Designing a minibinder against a RelE family toxin

The surface this binder covers has two parts: a strand whose backbone is open to hydrogen bonding, and an adjoining helical face where leucines and alanines lie among charged side chains. It belongs to a RelE family toxin of a type II toxin-antitoxin system from an uncultured Campylobacter species. The starting minibinder, 64 residues long, lays a strand along the first part and a helix across the second. Nothing here was measured; all structures and outcomes are predictions.

Target sequence: MRWRTEYNEQVLKELARLDKVDAKMILSSIQEFADRFSPEYEKSLMASGKIKKLKSKRNLYRLRFRVFRVIYCKENEQLKILVIRIGHRKDVYENL

Starting binder: QKYKLKAIPVNLSKDERDEFVDALLPLIEAIERGASPEEIERIAQEIRERFGDESVLEPFPPKQ

Computed backbone of the complex, before any changes:
């Protein structure tokens, strides 16, 4: 099964503000994550601390890539990973 | 005009994924700087031709 990614306008702005090297790294990491996605893969990343479920009304998750964090949610029926925010670890939680 | 970017995984190798991401970056930059809808669509169409006919870019809200 293949999960699709979707990036909203806020994330497009956040990507545009990054250096090309960082933006490329983050996009590539997210696409690899989605390509490998399964319940078992997600569970292993939660066990290692790379994924954490956030306390929110929206079932948000934080995925860690080096100094960057990705906030996402899932639409299981459509097999879609919706990327909500990208940023450095200290900035990504602001205005959630 | 608002946009959302769909980037659908298609069993790309690491090198193919790098090429896809490299192609996405100019599209993202054009959207952020407020390029014309015609320029944005031209870039998006080039990506579809290289990497598949799946939609890469969709106006947001998607209407109508």
């Amino acid at each position: 099964m293949r999960w699709r990614t979707e990036y909203n306008e806020q994330v497009l702005k956040e990507l545009a503000r990054l250096d090309k090297v960082d933006a490329k790294m983050i996009l590539s990491s997210i696409q690899e994550f989605a390509d490998r996605f399964s319940p078992e893969y997600e569970k292993s990343l939660m066990a290692s601390g790379k994924i954490k479920k956030l306390k929110s009304k929206r079932n948000l998750y934080r995925l860690r890539f080096r100094v960057f964090r990705v906030i996402y949610c899932k639409e299981n029926e459509q097999l879609k990973i919706l990327v909500i925010r990208i940023g450095h670890r200290k900035d990504v939680y602001e205005n959630l | 005009q608002k946009y959302k970017l769909k980037a659908i995984p298609v069993n790309l190798s690491k090198d193919e994924r790098d090429e896809f991401v490299d192609a996405l970056l100019p599209l993202i930059e054009a959207i952020e700087r407020g390029a014309s809808p015609e320029e944005i669509e031209r870039i998006a169409q080039e990506i579809r031709e290289r990497f598949g006919d799946e939609s890469v870019l969709e106006p947001f809200p998607p209407k109508q």

On the binder's strand, L5 and A7 pair with the backbone of target Y7 and T5. On its helix, V21, L25, I28 and I31 form a hydrophobic stripe facing the target. Each variant is compared with the baseline, the best design so far, and edits always refer to the binder.

1. Would D18E/L25E strengthen the binder's grip on the target? No, the predicted grip weakens. In the baseline helix, D18 rests against target K24, and L25 against target A23 and K24. The variant cannot be placed reliably on the target. A charge in the hydrophobic stripe is a plausible cause, though the two edits are not separated.

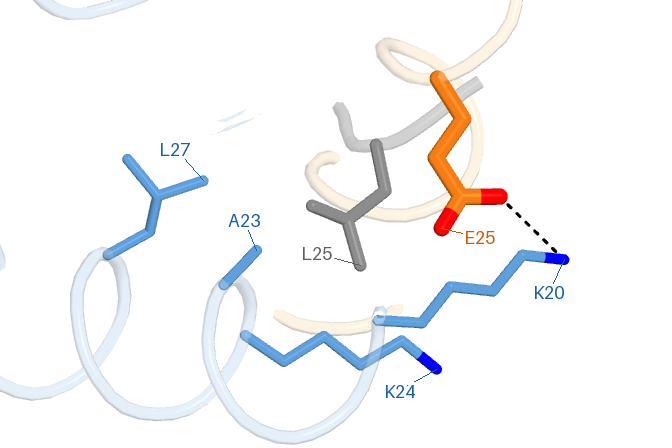
L25E near target K20, A23, K24 and L27, with the old side chain gray, the new one orange and target residues blue. The close-ups each come from a single predicted structure, whose polar contacts are dashed; the text counts only contacts that most of the models share.

2. If L5G/E32M were made, would binding suffer? Yes, it is expected to. The binder's L5 nestles against target Y7 and L12, while its E32 meets target K13 and A16. No dependable bound structure emerges. Glycine removes a side chain and makes a strand more flexible, which may matter, but methionine could share the blame.

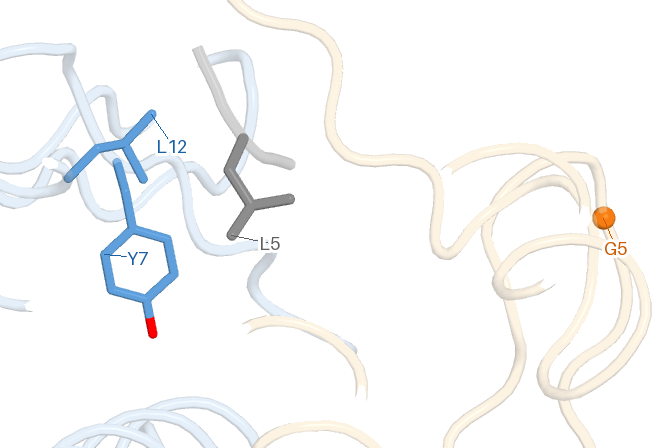
L5G beside target Y7 and L12, with the variant overlaid on the earlier design's pose.

3. Could you say whether K4R/A7V/L25N/E32M is a favorable change? It is predicted to be unfavorable. The edits reach the salt bridge to target E6, the residue paired with target T5, and two helix contacts. The variant's placement is uncertain, so no culprit stands out, although position 25 has again turned polar.

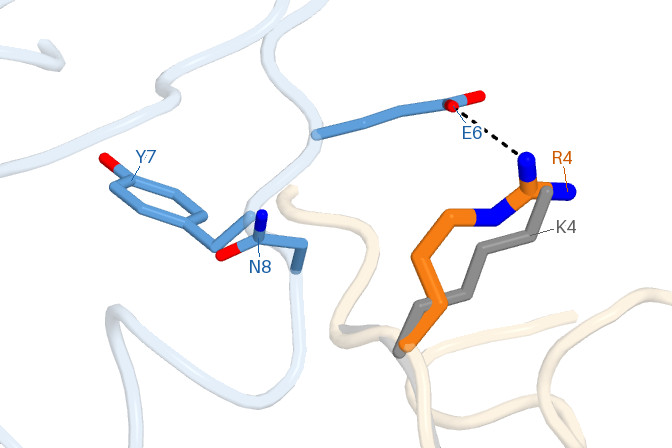
K4R with target E6, Y7 and N8.

4. Does the K4L/I8M/P9E/E32D variant bind less or more avidly than the baseline? About equally, by prediction, so the starting design stays. Leucine still touches target E6 but cannot form the salt bridge, methionine lets go of target R4, and the shorter aspartate keeps only target A16. In return, the new glutamate hydrogen-bonds to the backbone of target W3, and binder R17 and E29 gain salt bridges to target D35 and K20. Gains and losses may cancel.

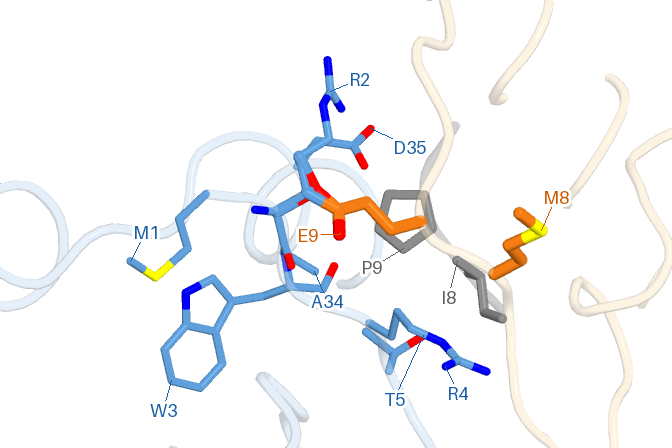
P9E and I8M with target R2, W3, R4, A34 and D35 among the residues drawn.

5. Would I8A/N11G strengthen the grip? Yes, modelled binding strengthens, and this becomes the baseline. Both edits lie in the loop after the binder's strand. Alanine keeps isoleucine's contact with target R4. Where asparagine only grazed target R2, glycine makes a backbone hydrogen bond to target D35. Its flexibility may let the loop settle there, though either edit could be contributing.

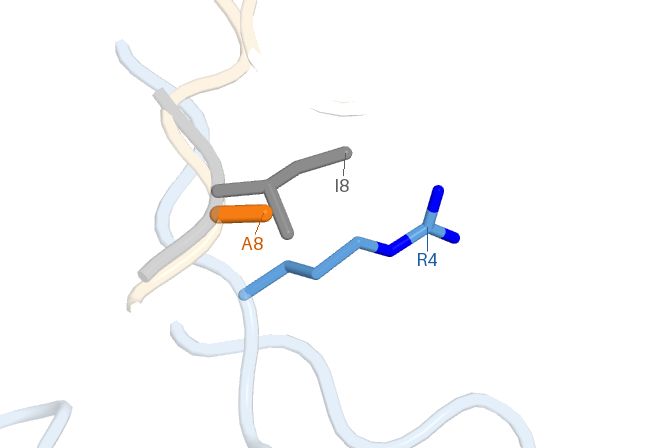
I8A next to target R4.

6. If I28W/E32D were made, would binding suffer? Yes, the predicted loss is large. Binder I28 fits among target L12, L15 and A16, and the variant finds no convincing way to dock. Since E32D was tolerated in the fourth variant, albeit with different partners, suspicion falls on tryptophan as too bulky for this patch.

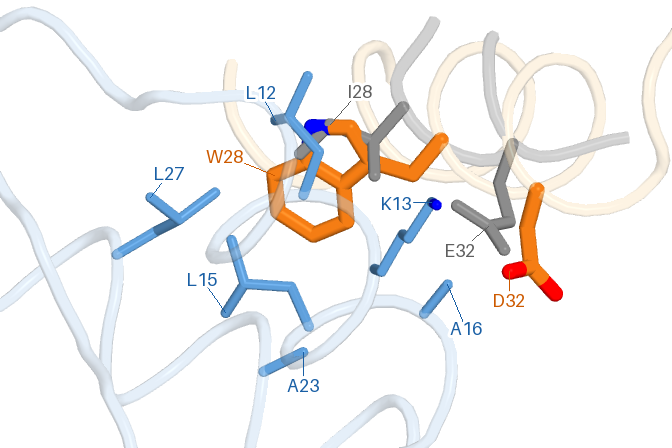
I28W and E32D facing target L12, K13, L15, A16, A23 and L27.

7. Is K14R/F60L a favorable change for binding? Yes, it is computed to be favorable, and both edits are carried forward. Neither helix position 14 nor loop position 60 holds a lasting contact with the target, before or after. Elsewhere, binder K6 now reaches target E6, and binder E32 reaches target L12. The effect may be indirect; contacts at the edited sites do not explain it.

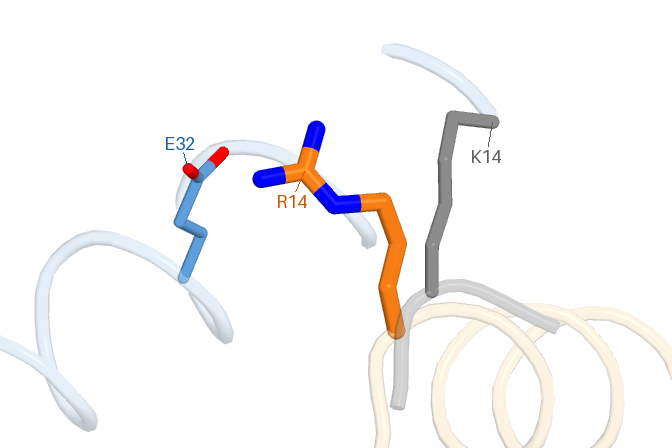
K14R with target E32.

8. May I ask whether the Q1N variant binds less or more avidly? Less avidly, the prediction says. The edit shortens the binder's first side chain by one carbon. Neither amide engages the target consistently, so the contacts offer no explanation.

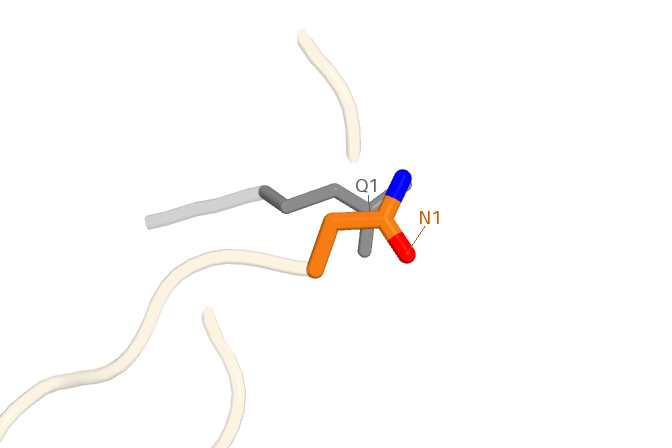
Q1N, with no target residue near enough to be drawn.

9. Would L5I tighten the binder's hold? Yes, the predicted hold tightens, and isoleucine joins the baseline. Like leucine, it pairs with the backbone of target Y7 and leans on target Y7 and L12. With the partners unchanged, a reasonable inference is that isoleucine, whose branching near the backbone suits strands, steadies the pairing while staying hydrophobic.

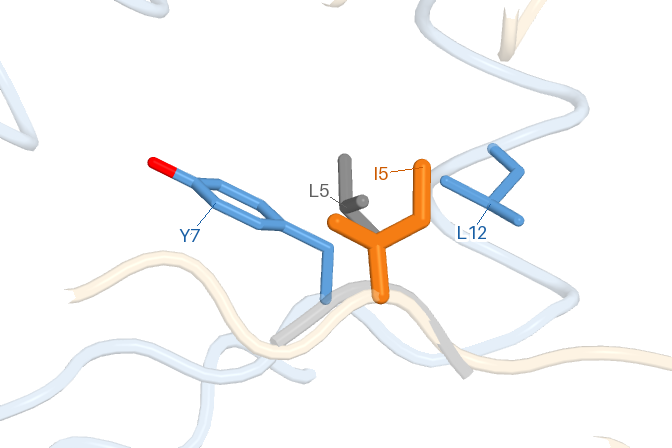
L5I against target Y7 and L12.

10. Suppose K2F/A8F/D22N/E32Q were made: would binding suffer? Yes, severely, according to the prediction. The edits remove the charges behind salt bridges to target E9 and K24, neutralize the glutamate beside target K13, and put a large ring where alanine met target R4. The bound arrangement is unresolved, leaving lost charge pairing and crowding both possible.

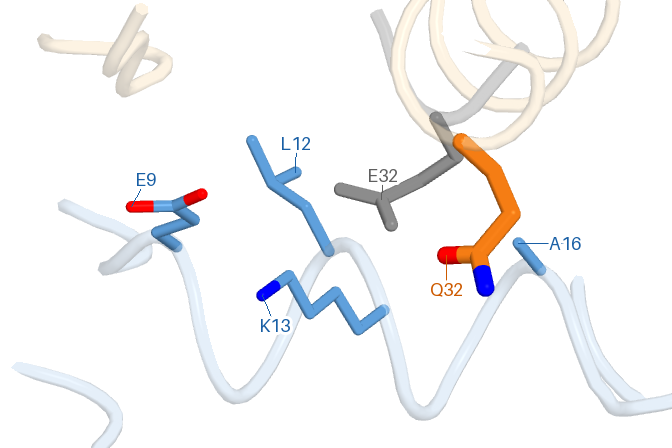
E32Q near target E9, L12, K13 and A16.

11. Would you call K2L/I28N favorable? No, it is predicted to be strongly unfavorable. Leucine cannot replace lysine's salt bridge with target E9, and asparagine brings a polar amide where isoleucine lay against target L12 and L15. There is no trustworthy complex to inspect, but those leucines would offer an amide little in exchange for the water it sheds.

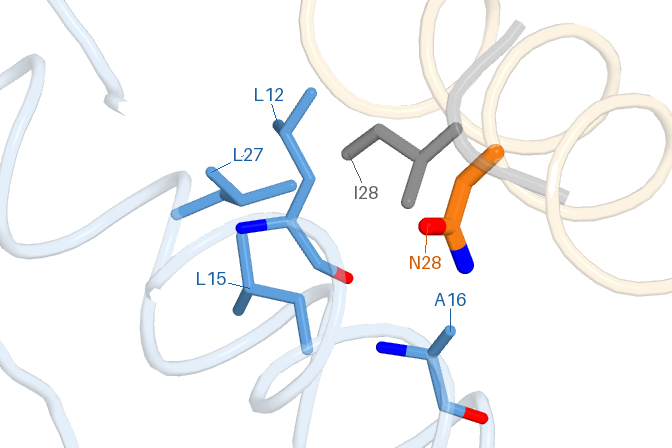
I28N with target L12, L15, A16 and L27, the variant superimposed on the earlier design's pose.

12. Does the A7H/L60Q variant bind less or more avidly? Far less avidly, as modelled. Histidine touches target R4 but lacks alanine's backbone hydrogen bonds to target T5, and binder K6, A8 and L25 lose contact with target E6, R4 and L27, respectively. Position 60 merely brushes target E9 either way, so disrupted strand pairing seems the likelier cause.

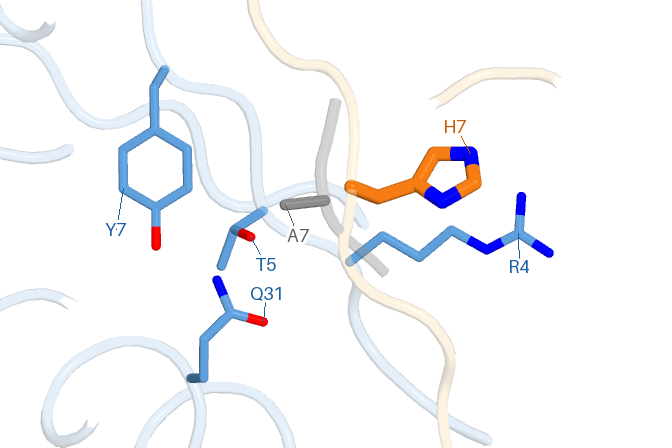
A7H among target R4, T5, Y7 and Q31.

13. Would V10Q/V21Y strengthen the grip? No, it is expected to weaken greatly. In the baseline, loop residue V10 touches target R2, and helix residue V21 sits against target K24 and L27. The variant has no well-defined position on the target. Tyrosine may be too large for the space between the helices, although the loop edit cannot be excluded.

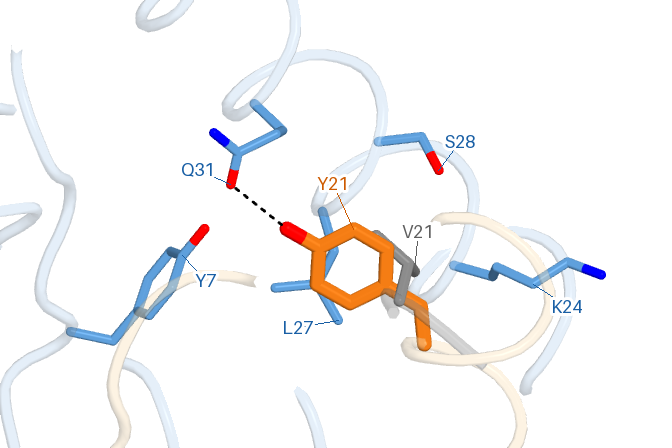
V21Y with target Y7, K24, L27, S28 and Q31.

14. If K2G/K6H/V10T/L25Y were made, would binding suffer? No, predicted binding actually improves, and all four edits are kept. Glycine gives up the salt bridge to target E9. Histidine stays against target E6 while probably easing lysine's repulsion from target K80, and threonine retains target R2. Tyrosine keeps target A23 and K24 and trades target L27 for K20; its ring may suit the long hydrocarbon stems of these lysines. Binder G11, R17 and F20 gain interactions with target D35, E32 and Q31, while binder D22 lies less closely against target K24. No single edit can claim the gain.

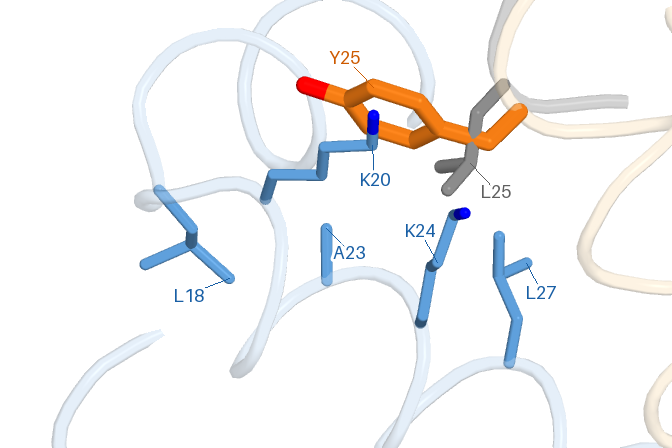
L25Y beside target L18, K20, A23, K24 and L27.

15. Could you say whether I5E/Y25M is favorable? No, it is computed to be very unfavorable. Glutamate loses isoleucine's backbone pairing with target Y7 and its contacts with target Y7 and L12. Methionine keeps target K20 and K24 but drops A23. The binder shifts, gaining some helix contacts while its K4 and H6 leave target E6. A charge at a hydrophobic strand position is the likeliest trouble.

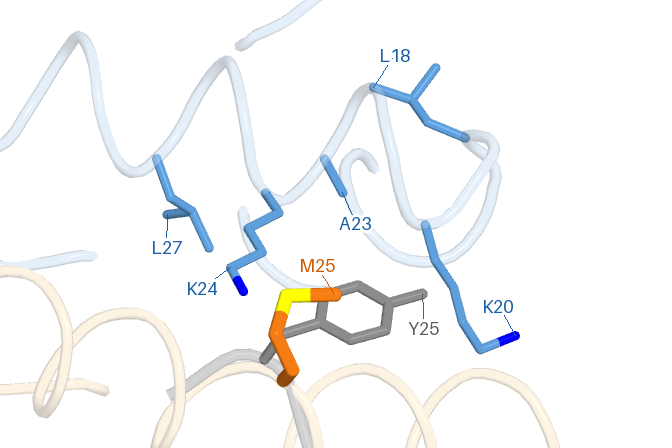
Y25M near target L18, K20, A23, K24 and L27.

16. Does the V21I variant bind less or more avidly? More avidly, by prediction, and it becomes the baseline. Isoleucine meets target K24, L27 and S28 just as valine did, and its extra carbon may fill the space better. The binder's loop also changes partners: its A8 and T10 gain backbone hydrogen bonds to target Q31 and D35, while its A7 and G11 each lose one, to target T5 and D35, and its A8 leaves target R4.

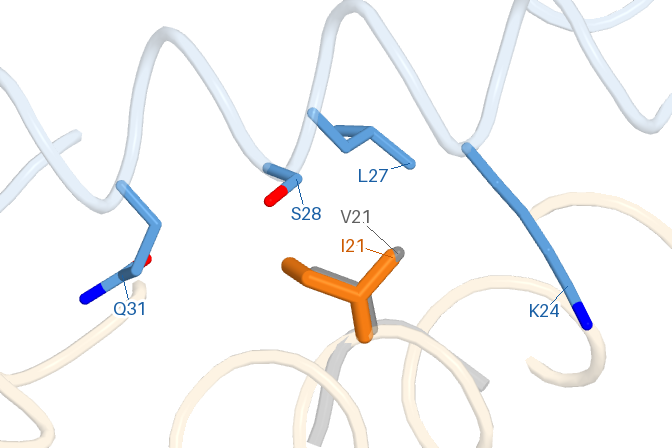
V21I facing target K24, L27, S28 and Q31.

17. Would E32L strengthen the grip? No, the predicted grip weakens sharply. The binder's glutamate touches target L12, K13 and A16; leucine keeps the first two, and the loop's recent contacts with target Q31 and D35 give way to contacts around the strand. A negative charge near target K13 may matter even without a salt bridge. That would fit aspartate being tolerated once, while every variant with methionine or glutamine here fared worse.

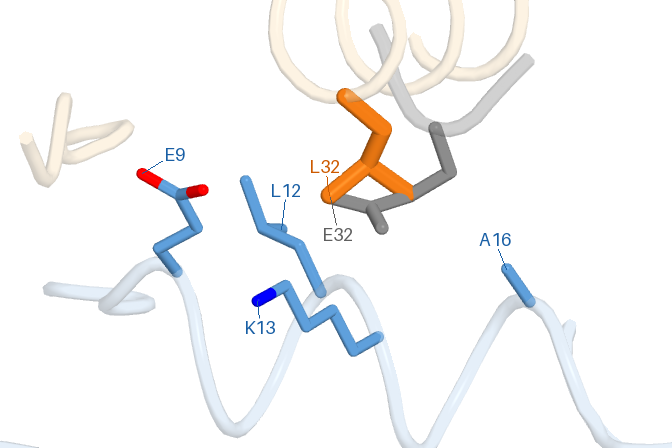
E32L beside target E9, L12, K13 and A16.

The best design overall is the sixteenth variant, predicted to bind far better than the start, with a confidently modelled interface. It carries K2G/L5I/K6H/I8A/V10T/N11G/K14R/V21I/L25Y/F60L.

Final binder: QGYKIHAAPTGLSRDERDEFIDALYPLIEAIERGASPEEIERIAQEIRERFGDESVLEPLPPKQ

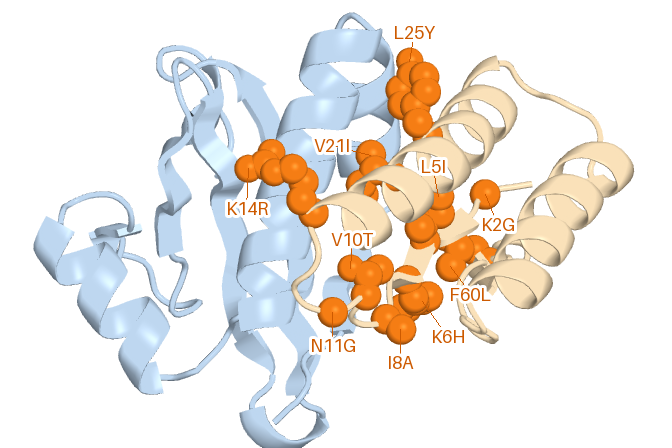
The whole final complex, with the target pale blue, the binder pale orange and side chains that differ from the start as orange spheres.

What, then, does this target want? Along its strand, the predictions favor backbone pairing with target Y7 and T5, supported by isoleucine at binder position 5 and a small alanine at 7, with binder K4 and H6 against target E6. In the binder's following loop, they favor designs with compact residues at 8, 10 and 11, which may help the backbone reach target Q31 and D35.

On the binder's helix, the predictions favor medium-sized hydrophobic side chains at 21 and 28, a broad, largely nonpolar one such as tyrosine at 25, and an acid at 32. Binder D22 supplies a salt bridge to target K24, and binder I31 helps cover target L12. The clearest thing to avoid is leucine in place of the binder's E32. With less certainty, because these edits came in groups, the predictions also discourage glycine or a charge at 5, bulky rings at 7, 21 and 28, and small polar or charged side chains in the hydrophobic stripe.